# Editing a nanobody against a bacterial polymer-forming cytoskeletal protein

The target is a polymer-forming cytoskeletal protein from bacteria, or possibly one domain of it.

Target sequence: MANTTIGSSIVIEGEITSQEAVVVQGTVKGKIETSQSVFVENSATVEADVTGESVEVSGNVTGNVDAQTRVEIKAEGSMVGDVKSPRILIADGARYKGSIDMGQ

Starting nanobody, numbered sequentially along the chain: QVQLVESGGGLVQPRGSLRLSCAASGFTAGIRSVSWYRQAPGKEREMVSTIKRFSGETNYSDSVKGRFTISRDNAKNTVYLHMNSLKPEDTAVYYCNAEGFSDSPWGQGTQVTVSS

Computed backbone of the complex, before any changes:
């Protein structure tokens, strides 16, 4: 299973378009769009709108998230933005501010 | 930084129609809604219409309900205001505003003049 990893020392200002899973350990500002899952790891700072099949947040996200199947904000995760996803899981300890549209 | 550019204003006769556009460019991350406002000479800026990004929910001021329609084209990052049955009272500079979580930038405005 192929994925694309943005390492912890990397800073991207721009748009990422992929057909693979995207693992973010560094900094992305702008837009992330993939047909597969997005993983925002503990070390990551994402200031971007994110579109994926599923999105998992363990780091920091500022931006709107559109997921085909689910969004999960882990206990160490922090997100400010609106979410569109049929399912959402916000773990105990996670920080979230925004509105959620579950499509129903 | 998000930049908003309005276009489509002009001179139109009463009962005429006009379509305004608000194009967004730059870092559009985190925009929650886009609104149209207008300001006539000597008056305070007033809300005209709003559209929310994800839900698509729209709201209109009472003075424009049934005459104006807000819509958006996500592929072009553009929001439109379709104005029908225009009246001299609609004469104003029309501004768009993008609401984010920490920043709510404005466009430069486009003049709409409804002449007798």
């Amino acid at each position: 299973m192929a994925n694309t990893t943005i390492g912890s020392s990397i800073v991207i200002e721009g748009e990422i378009t992929s057909q693979e899973a995207v693992v973010v350990q560094g900094t992305v500002k702008g837009k992330i769009e993939t047909s597969q899952s997005v993983f925002v790891e503990n070390s990551a700072t994402v200031e971007a709108d994110v579109t994926g099949e599923s999105v998992e947040v363990s780091g920091n996200v500022t931006g709107n998230v559109d997921a085909q199947t689910r969004v999960e904000i882990k206990a160490e995760g922090s997100m400010v933005g609106d979410v569109k996803s049929p399912r959402i899981l916000i773990a105990d300890g996670a920080r979230y501010k925004g509105s959620i549209d579950m499509g129903q | 930084q998000v930049q908003l550019v309005e276009s489509g204003g002009g001179l139109v006769q009463p009962r005429g129609s006009l379509r305004l556009s608000c194009a967004a460019s730059g870092f559009t991350a985190g925009i929650r809604s886009v609104s149209w406002y207008r300001q006539a000479p000597g008056k305070e800026r007033e809300m005209v219409s709003t559209i929310k990004r994800f839900s698509g929910e729209t709201n209109y001021s009472d003075s424009v309900k049934g005459r104006f329609t807000i819509s958006r084209d996500n592929a072009k990052n553009t929001v439109y205001l379709h104005m029908n049955s225009l009246k001299p009272e609609d004469t104003a500079v029309y501004y768009c505003n993008a609401e984010g979580f920490s920043d709510s930038p404005w466009g430069q405005g486009t003049q709409v003049t409804v002449s007798s």

All structures here are computer models, and every effect on binding is predicted from them rather than measured.

Variant 1. Ser55→Gly, in the binder's CDR2 loop, makes the modelled interaction stronger. Serine only grazes target Asp101, whereas glycine forms a backbone hydrogen bond to it, and binder Arg53 also settles against target Asn64. Glycine can adopt backbone angles that other residues disfavor, which may let the loop make this bond. This variant becomes the parent, the design on which further edits are made.

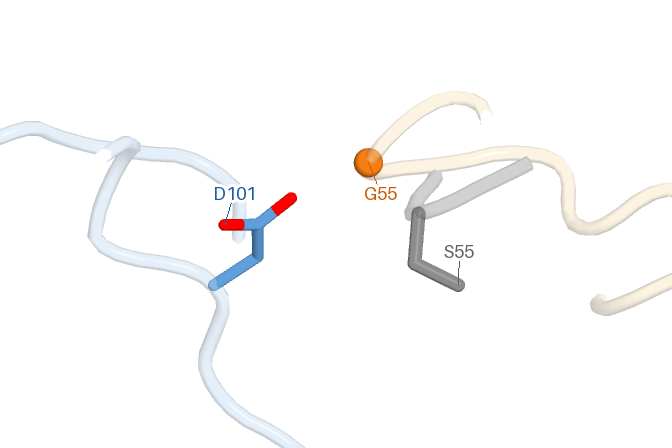
Ser55→Gly beside target Asp101, with the old side chain in gray, the new residue in orange and the target in blue. In every panel, a dashed line is a polar contact in that particular model; the discussion ignores those that don't recur across predictions.

Variant 2. With Ala29→Asn in CDR1, the modelled interaction gets much weaker. Alanine rests against target Ala48, but with asparagine the nanobody cannot be placed with confidence. A larger, polar side chain probably fits poorly in a spot suited to a methyl group. The parent keeps Ala29.

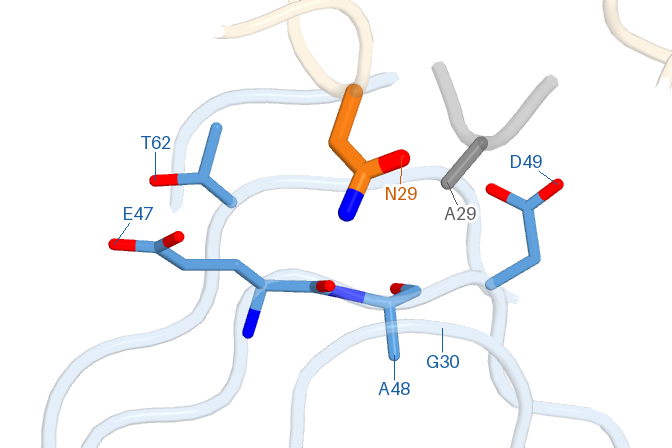
Ala29→Asn near target Glu47, Ala48 and Asp49.

Variant 3. Arg53→Met in CDR2 greatly weakens the modelled interaction. The arginine forms a salt bridge with target Asp49 and lies against target Asn64, while the variant has no reliable pose. Methionine is long and flexible but uncharged, so loss of the charge pairing is the likely cause. Arg53 stays.

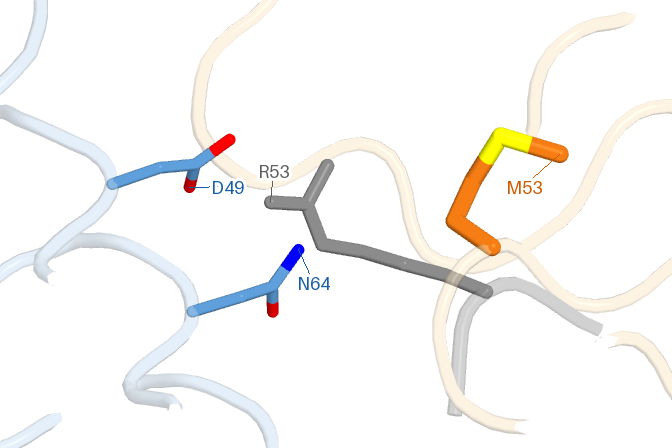
Arg53→Met with target Asp49 and Asn64.

Variant 4. Gly30→Ser in the binder's CDR1 leaves the modelled interaction weaker. A backbone hydrogen bond to target Asp49 gives way to a glancing contact with target Thr62. Nearby, binder Ile31 loses its backbone bond to target Asn64, and binder Ala29 and Arg32 lose their packing against target Ala48 and Asp82, respectively. Binder Phe27 now meets target Thr62, Ala29 meets target Glu47, and binder Phe101 gains a backbone bond to target Lys97, but these apparently do not compensate. Even a small side chain seems to unseat the loop, and the edit is dropped.

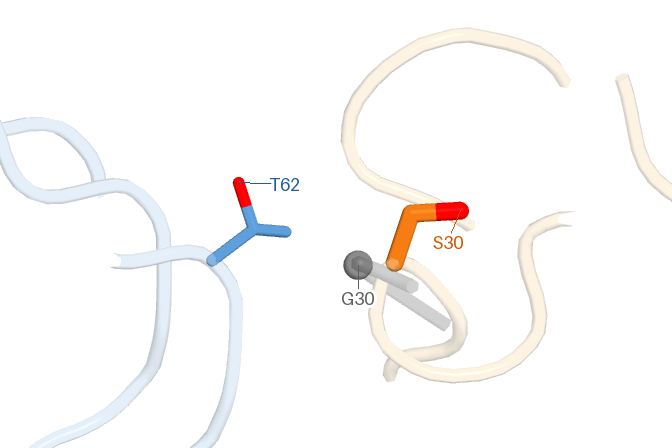
Gly30→Ser near target Thr62, with the parent laid onto the variant's pose.

Variant 5. After Phe54→Lys in CDR2, the modelled interaction is far weaker. The phenylalanine ring covers target Asn64, Val65, Asp66, Asp82, Val83 and Lys84, whereas lysine yields no dependable placement. Although this patch includes acidic residues, it seems to favor nonpolar packing over an added positive charge. The parent is unchanged.

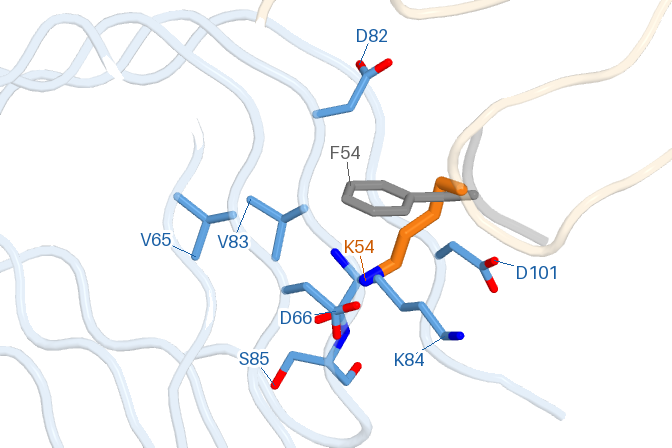
Phe54→Lys laid onto the parent's pose, among target residues including Asp66, Asp82 and Lys84.

Variant 6. Gly55→Leu in CDR2 weakens the modelled interaction. Leucine leans against target Asp101, but the backbone hydrogen bond to that residue is gone. A hydrocarbon beside a carboxylate is probably a poor exchange for the bond that glycine allows, so Gly55 is retained.

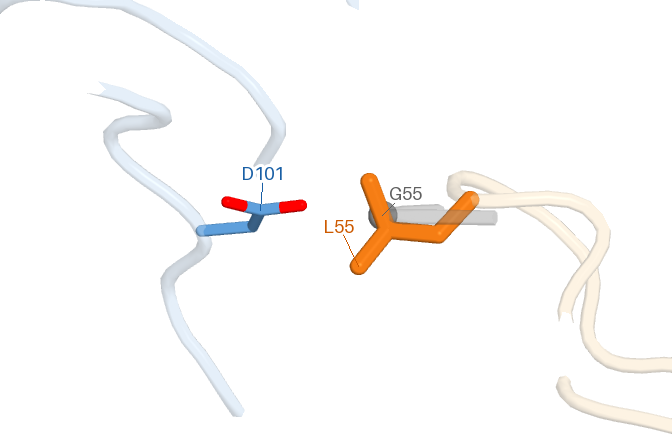
Gly55→Leu beside target Asp101.

Variant 7. Phe101→Ser, in CDR3, makes the modelled interaction much weaker. In the parent, the ring lies across target Val80, Gly81 and Asp82. With serine, the nanobody's position becomes uncertain. A target glycine leaves its backbone open for a flat ring to cover, and serine is presumably too small and polar to do so. Phe101 remains.

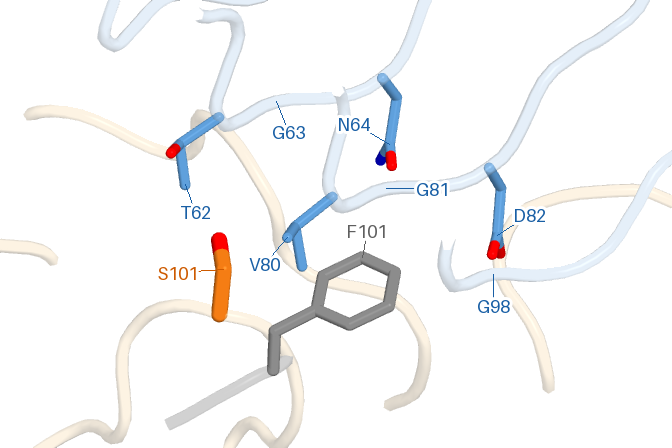
Phe101→Ser among target residues including Val80, Gly81 and Asp82.

Variant 8. With Phe54→Trp in CDR2, the modelled interaction weakens sharply. Phenylalanine spans the target strands that carry Asn64 and Asp82, but no convincing arrangement emerges for tryptophan. Aromatic character is evidently not enough, and the larger double ring may not fit. The edit is discarded.

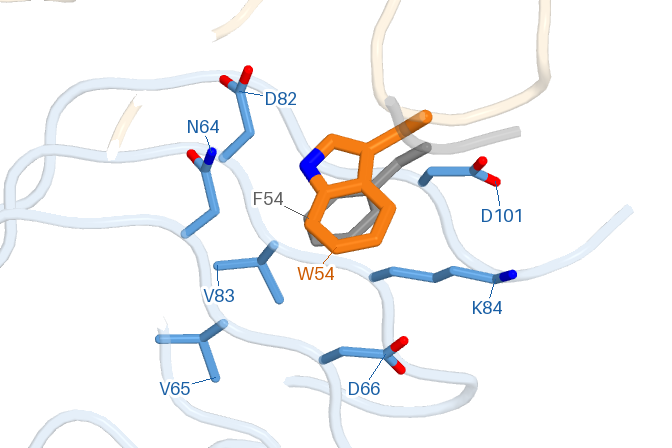
Phe54→Trp among target residues including Asn64, Asp82 and Lys84.

Variant 9. Ile31→His in CDR1 gives a far weaker modelled interaction. Isoleucine hydrogen-bonds to target Asn64 through its backbone, and the variant cannot be positioned reliably. Histidine has the same backbone atoms, so that contact alone does not explain the result. The isoleucine side chain may help shape the loop, and the parent keeps it.

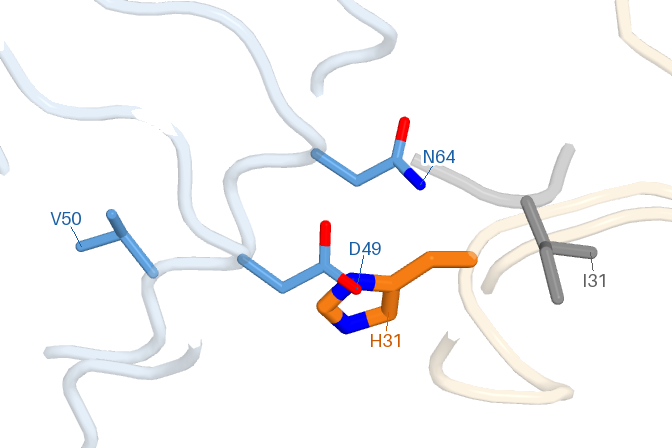
Ile31→His laid onto the parent's pose, with target Asp49, Val50 and Asn64.

Variant 10. With Phe54→Ile in CDR2, the modelled interaction gets stronger. Isoleucine keeps the packing against target Asn64, Asp82 and Lys84 while giving up Val65, Asp66 and Val83. Elsewhere, binder Phe101 gains contact with target Lys97, and binder Arg53 no longer rests on target Asn64. A compact nonpolar side chain may let the whole interface sit more comfortably, even though it touches less itself. This variant is the new parent.

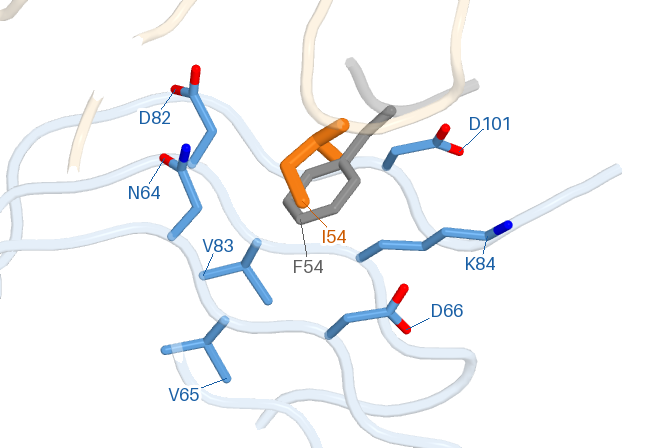
Phe54→Ile among target residues including Asn64, Asp82 and Lys84.

Variant 11. Gly30→Tyr in the binder's CDR1 makes the modelled interaction much weaker. Glycine brings its backbone close enough to bond with target Asp49, whereas tyrosine leaves the pose unresolved. There is probably no room for a ring at so close an approach. The parent keeps its glycine.

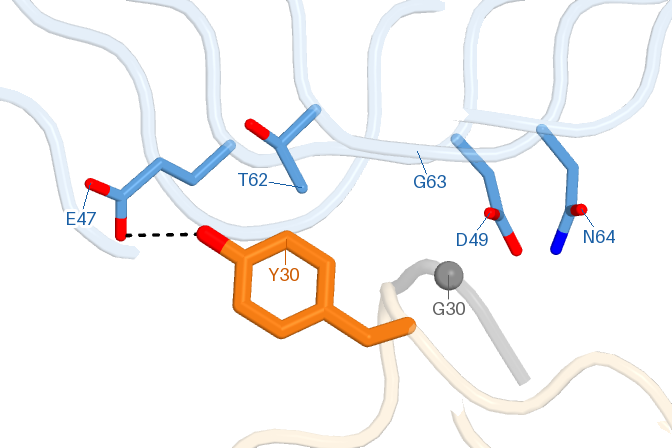
Gly30→Tyr near target Asp49, Thr62 and Asn64.

Variant 12. Gly100→Arg in CDR3 strengthens the modelled interaction. Neither residue touches the target consistently, so direct contacts do not explain the gain. Binder Arg32 picks up a hydrogen bond to target Ser99, one also seen in the starting design, while binder Phe101 loses contact with target Asp82. The effect may be indirect, perhaps through the shape of CDR3. Arg100 is carried forward in the parent.

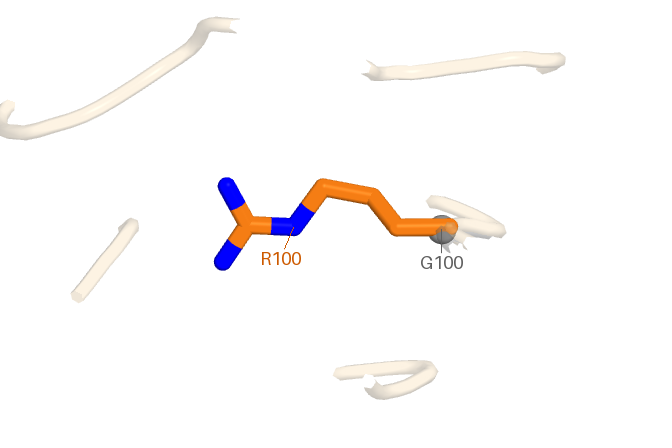
Gly100→Arg, with no target residue close enough to be drawn.

Variant 13. After Arg53→Asp in CDR2, the modelled interaction is much weaker. The salt bridge to target Asp49 disappears, the nanobody shifts, and the new aspartate hydrogen-bonds to target Asn64. Repulsion between the two carboxylates may drive the shift. Together with the methionine result, this suggests that the positive charge matters, and Arg53 is kept.

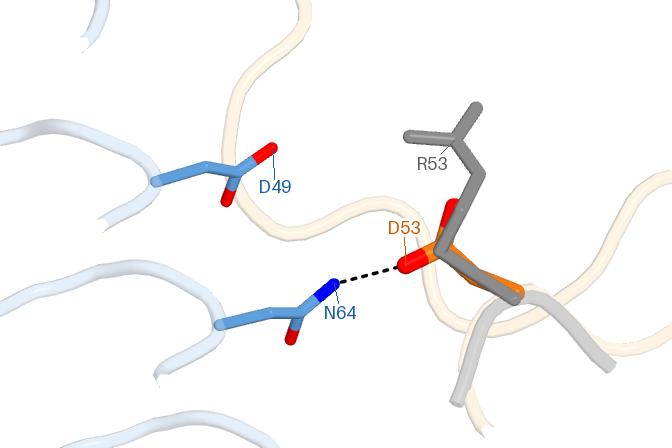
Arg53→Asp with target Asp49 and Asn64.

Variant 14. Gly30→Asp in the binder's CDR1 sharply weakens the modelled interaction. The parent has its backbone bond to target Asp49, but the variant finds no trustworthy pose. Charge repulsion could contribute, yet neutral serine and tyrosine also lose ground, so crowding or a need for glycine's backbone freedom is the more general explanation. The parent stands.

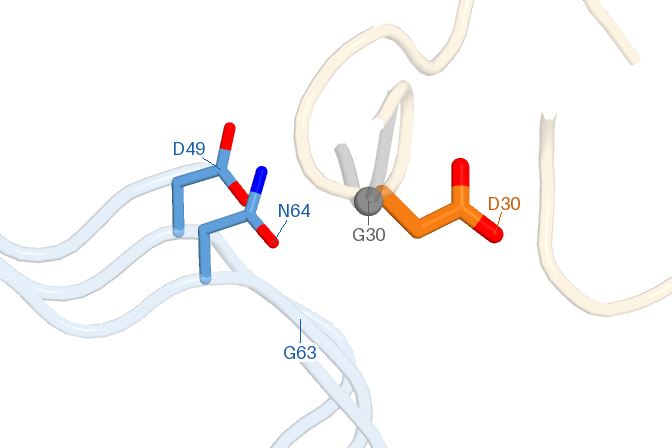
Gly30→Asp laid onto the parent's pose, with target Asp49, Gly63 and Asn64.

Variant 15. With Arg32→Tyr in CDR1, the modelled interaction gets far weaker. Arginine lies against target Asp82, forms a salt bridge with it and hydrogen-bonds to target Ser99. The tyrosine variant has no well-defined placement, plausibly because a rigid, neutral ring cannot reproduce that combination of charge and reach. Arg32 stays.

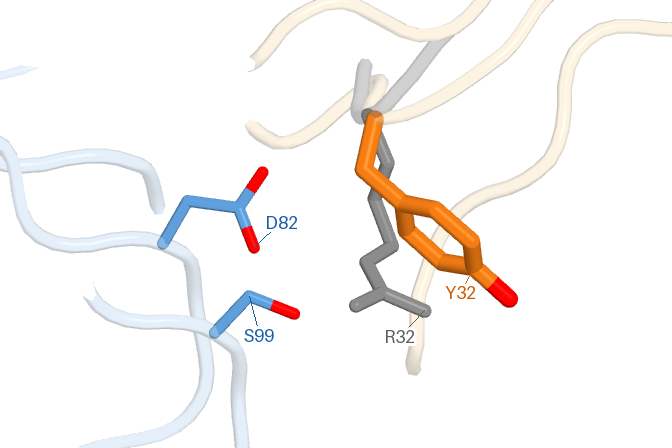
Arg32→Tyr with target Asp82 and Ser99.

Variant 16. Ala29→Val in CDR1 leaves the modelled interaction much weaker. Alanine sits against target Ala48, and with valine the binding arrangement is again uncertain. Since nonpolar valine and polar asparagine both fare badly, size is the likelier constraint. The edit is not kept.

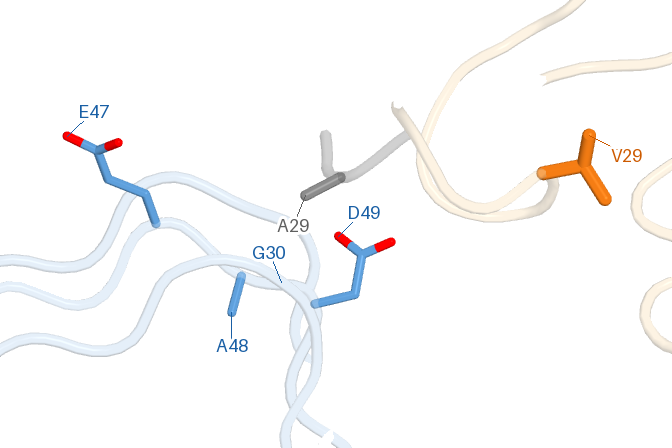
Ala29→Val laid onto the parent's pose, with target Gly30, Glu47, Ala48 and Asp49.

The best design overall is variant 12, which carries Phe54→Ile + Ser55→Gly + Gly100→Arg. Its modelled interaction is much stronger than the starting nanobody's, and its interface is predicted with confidence.

Final sequence: QVQLVESGGGLVQPRGSLRLSCAASGFTAGIRSVSWYRQAPGKEREMVSTIKRIGGETNYSDSVKGRFTISRDNAKNTVYLHMNSLKPEDTAVYYCNAERFSDSPWGQGTQVTVSS

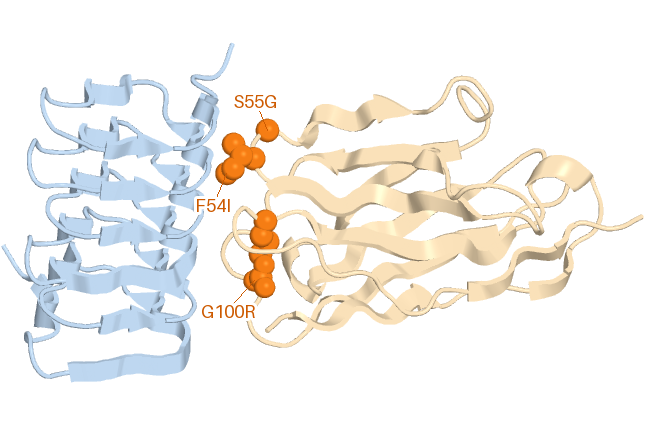
The final complex, with the target in pale blue, the binder in pale orange and the side chains that differ from the start as orange spheres.

Against this target, the predictions favor a binder that meets the acidic residues on its strands with positive charge: binder Arg53 pairs with target Asp49, and binder Arg32 with target Asp82 while also bonding to Ser99. They also favor a close-fitting CDR1, with a small Ala29 against target Ala48, and binder Gly30 and Ile31 making backbone hydrogen bonds to target Asp49 and Asn64.

For packing, binder position 54 does best with a nonpolar side chain of moderate size, isoleucine ahead of phenylalanine. The ring of binder Phe101 covers target Val80, Gly81, Lys97 and Gly98. Binder Phe27 rests on target Lys29 and Glu47, though no variant tests it. Gly55 and Arg100 are favored in the binder too, but neither is among the final design's main contacts, so they may act through loop shape.

The predictions argue against enlarging binder positions 29 or 30, putting histidine at 31, giving up the positive charge at 32 or 53, placing lysine or tryptophan at 54 or leucine at 55, and trading the ring at 101 for a small polar side chain.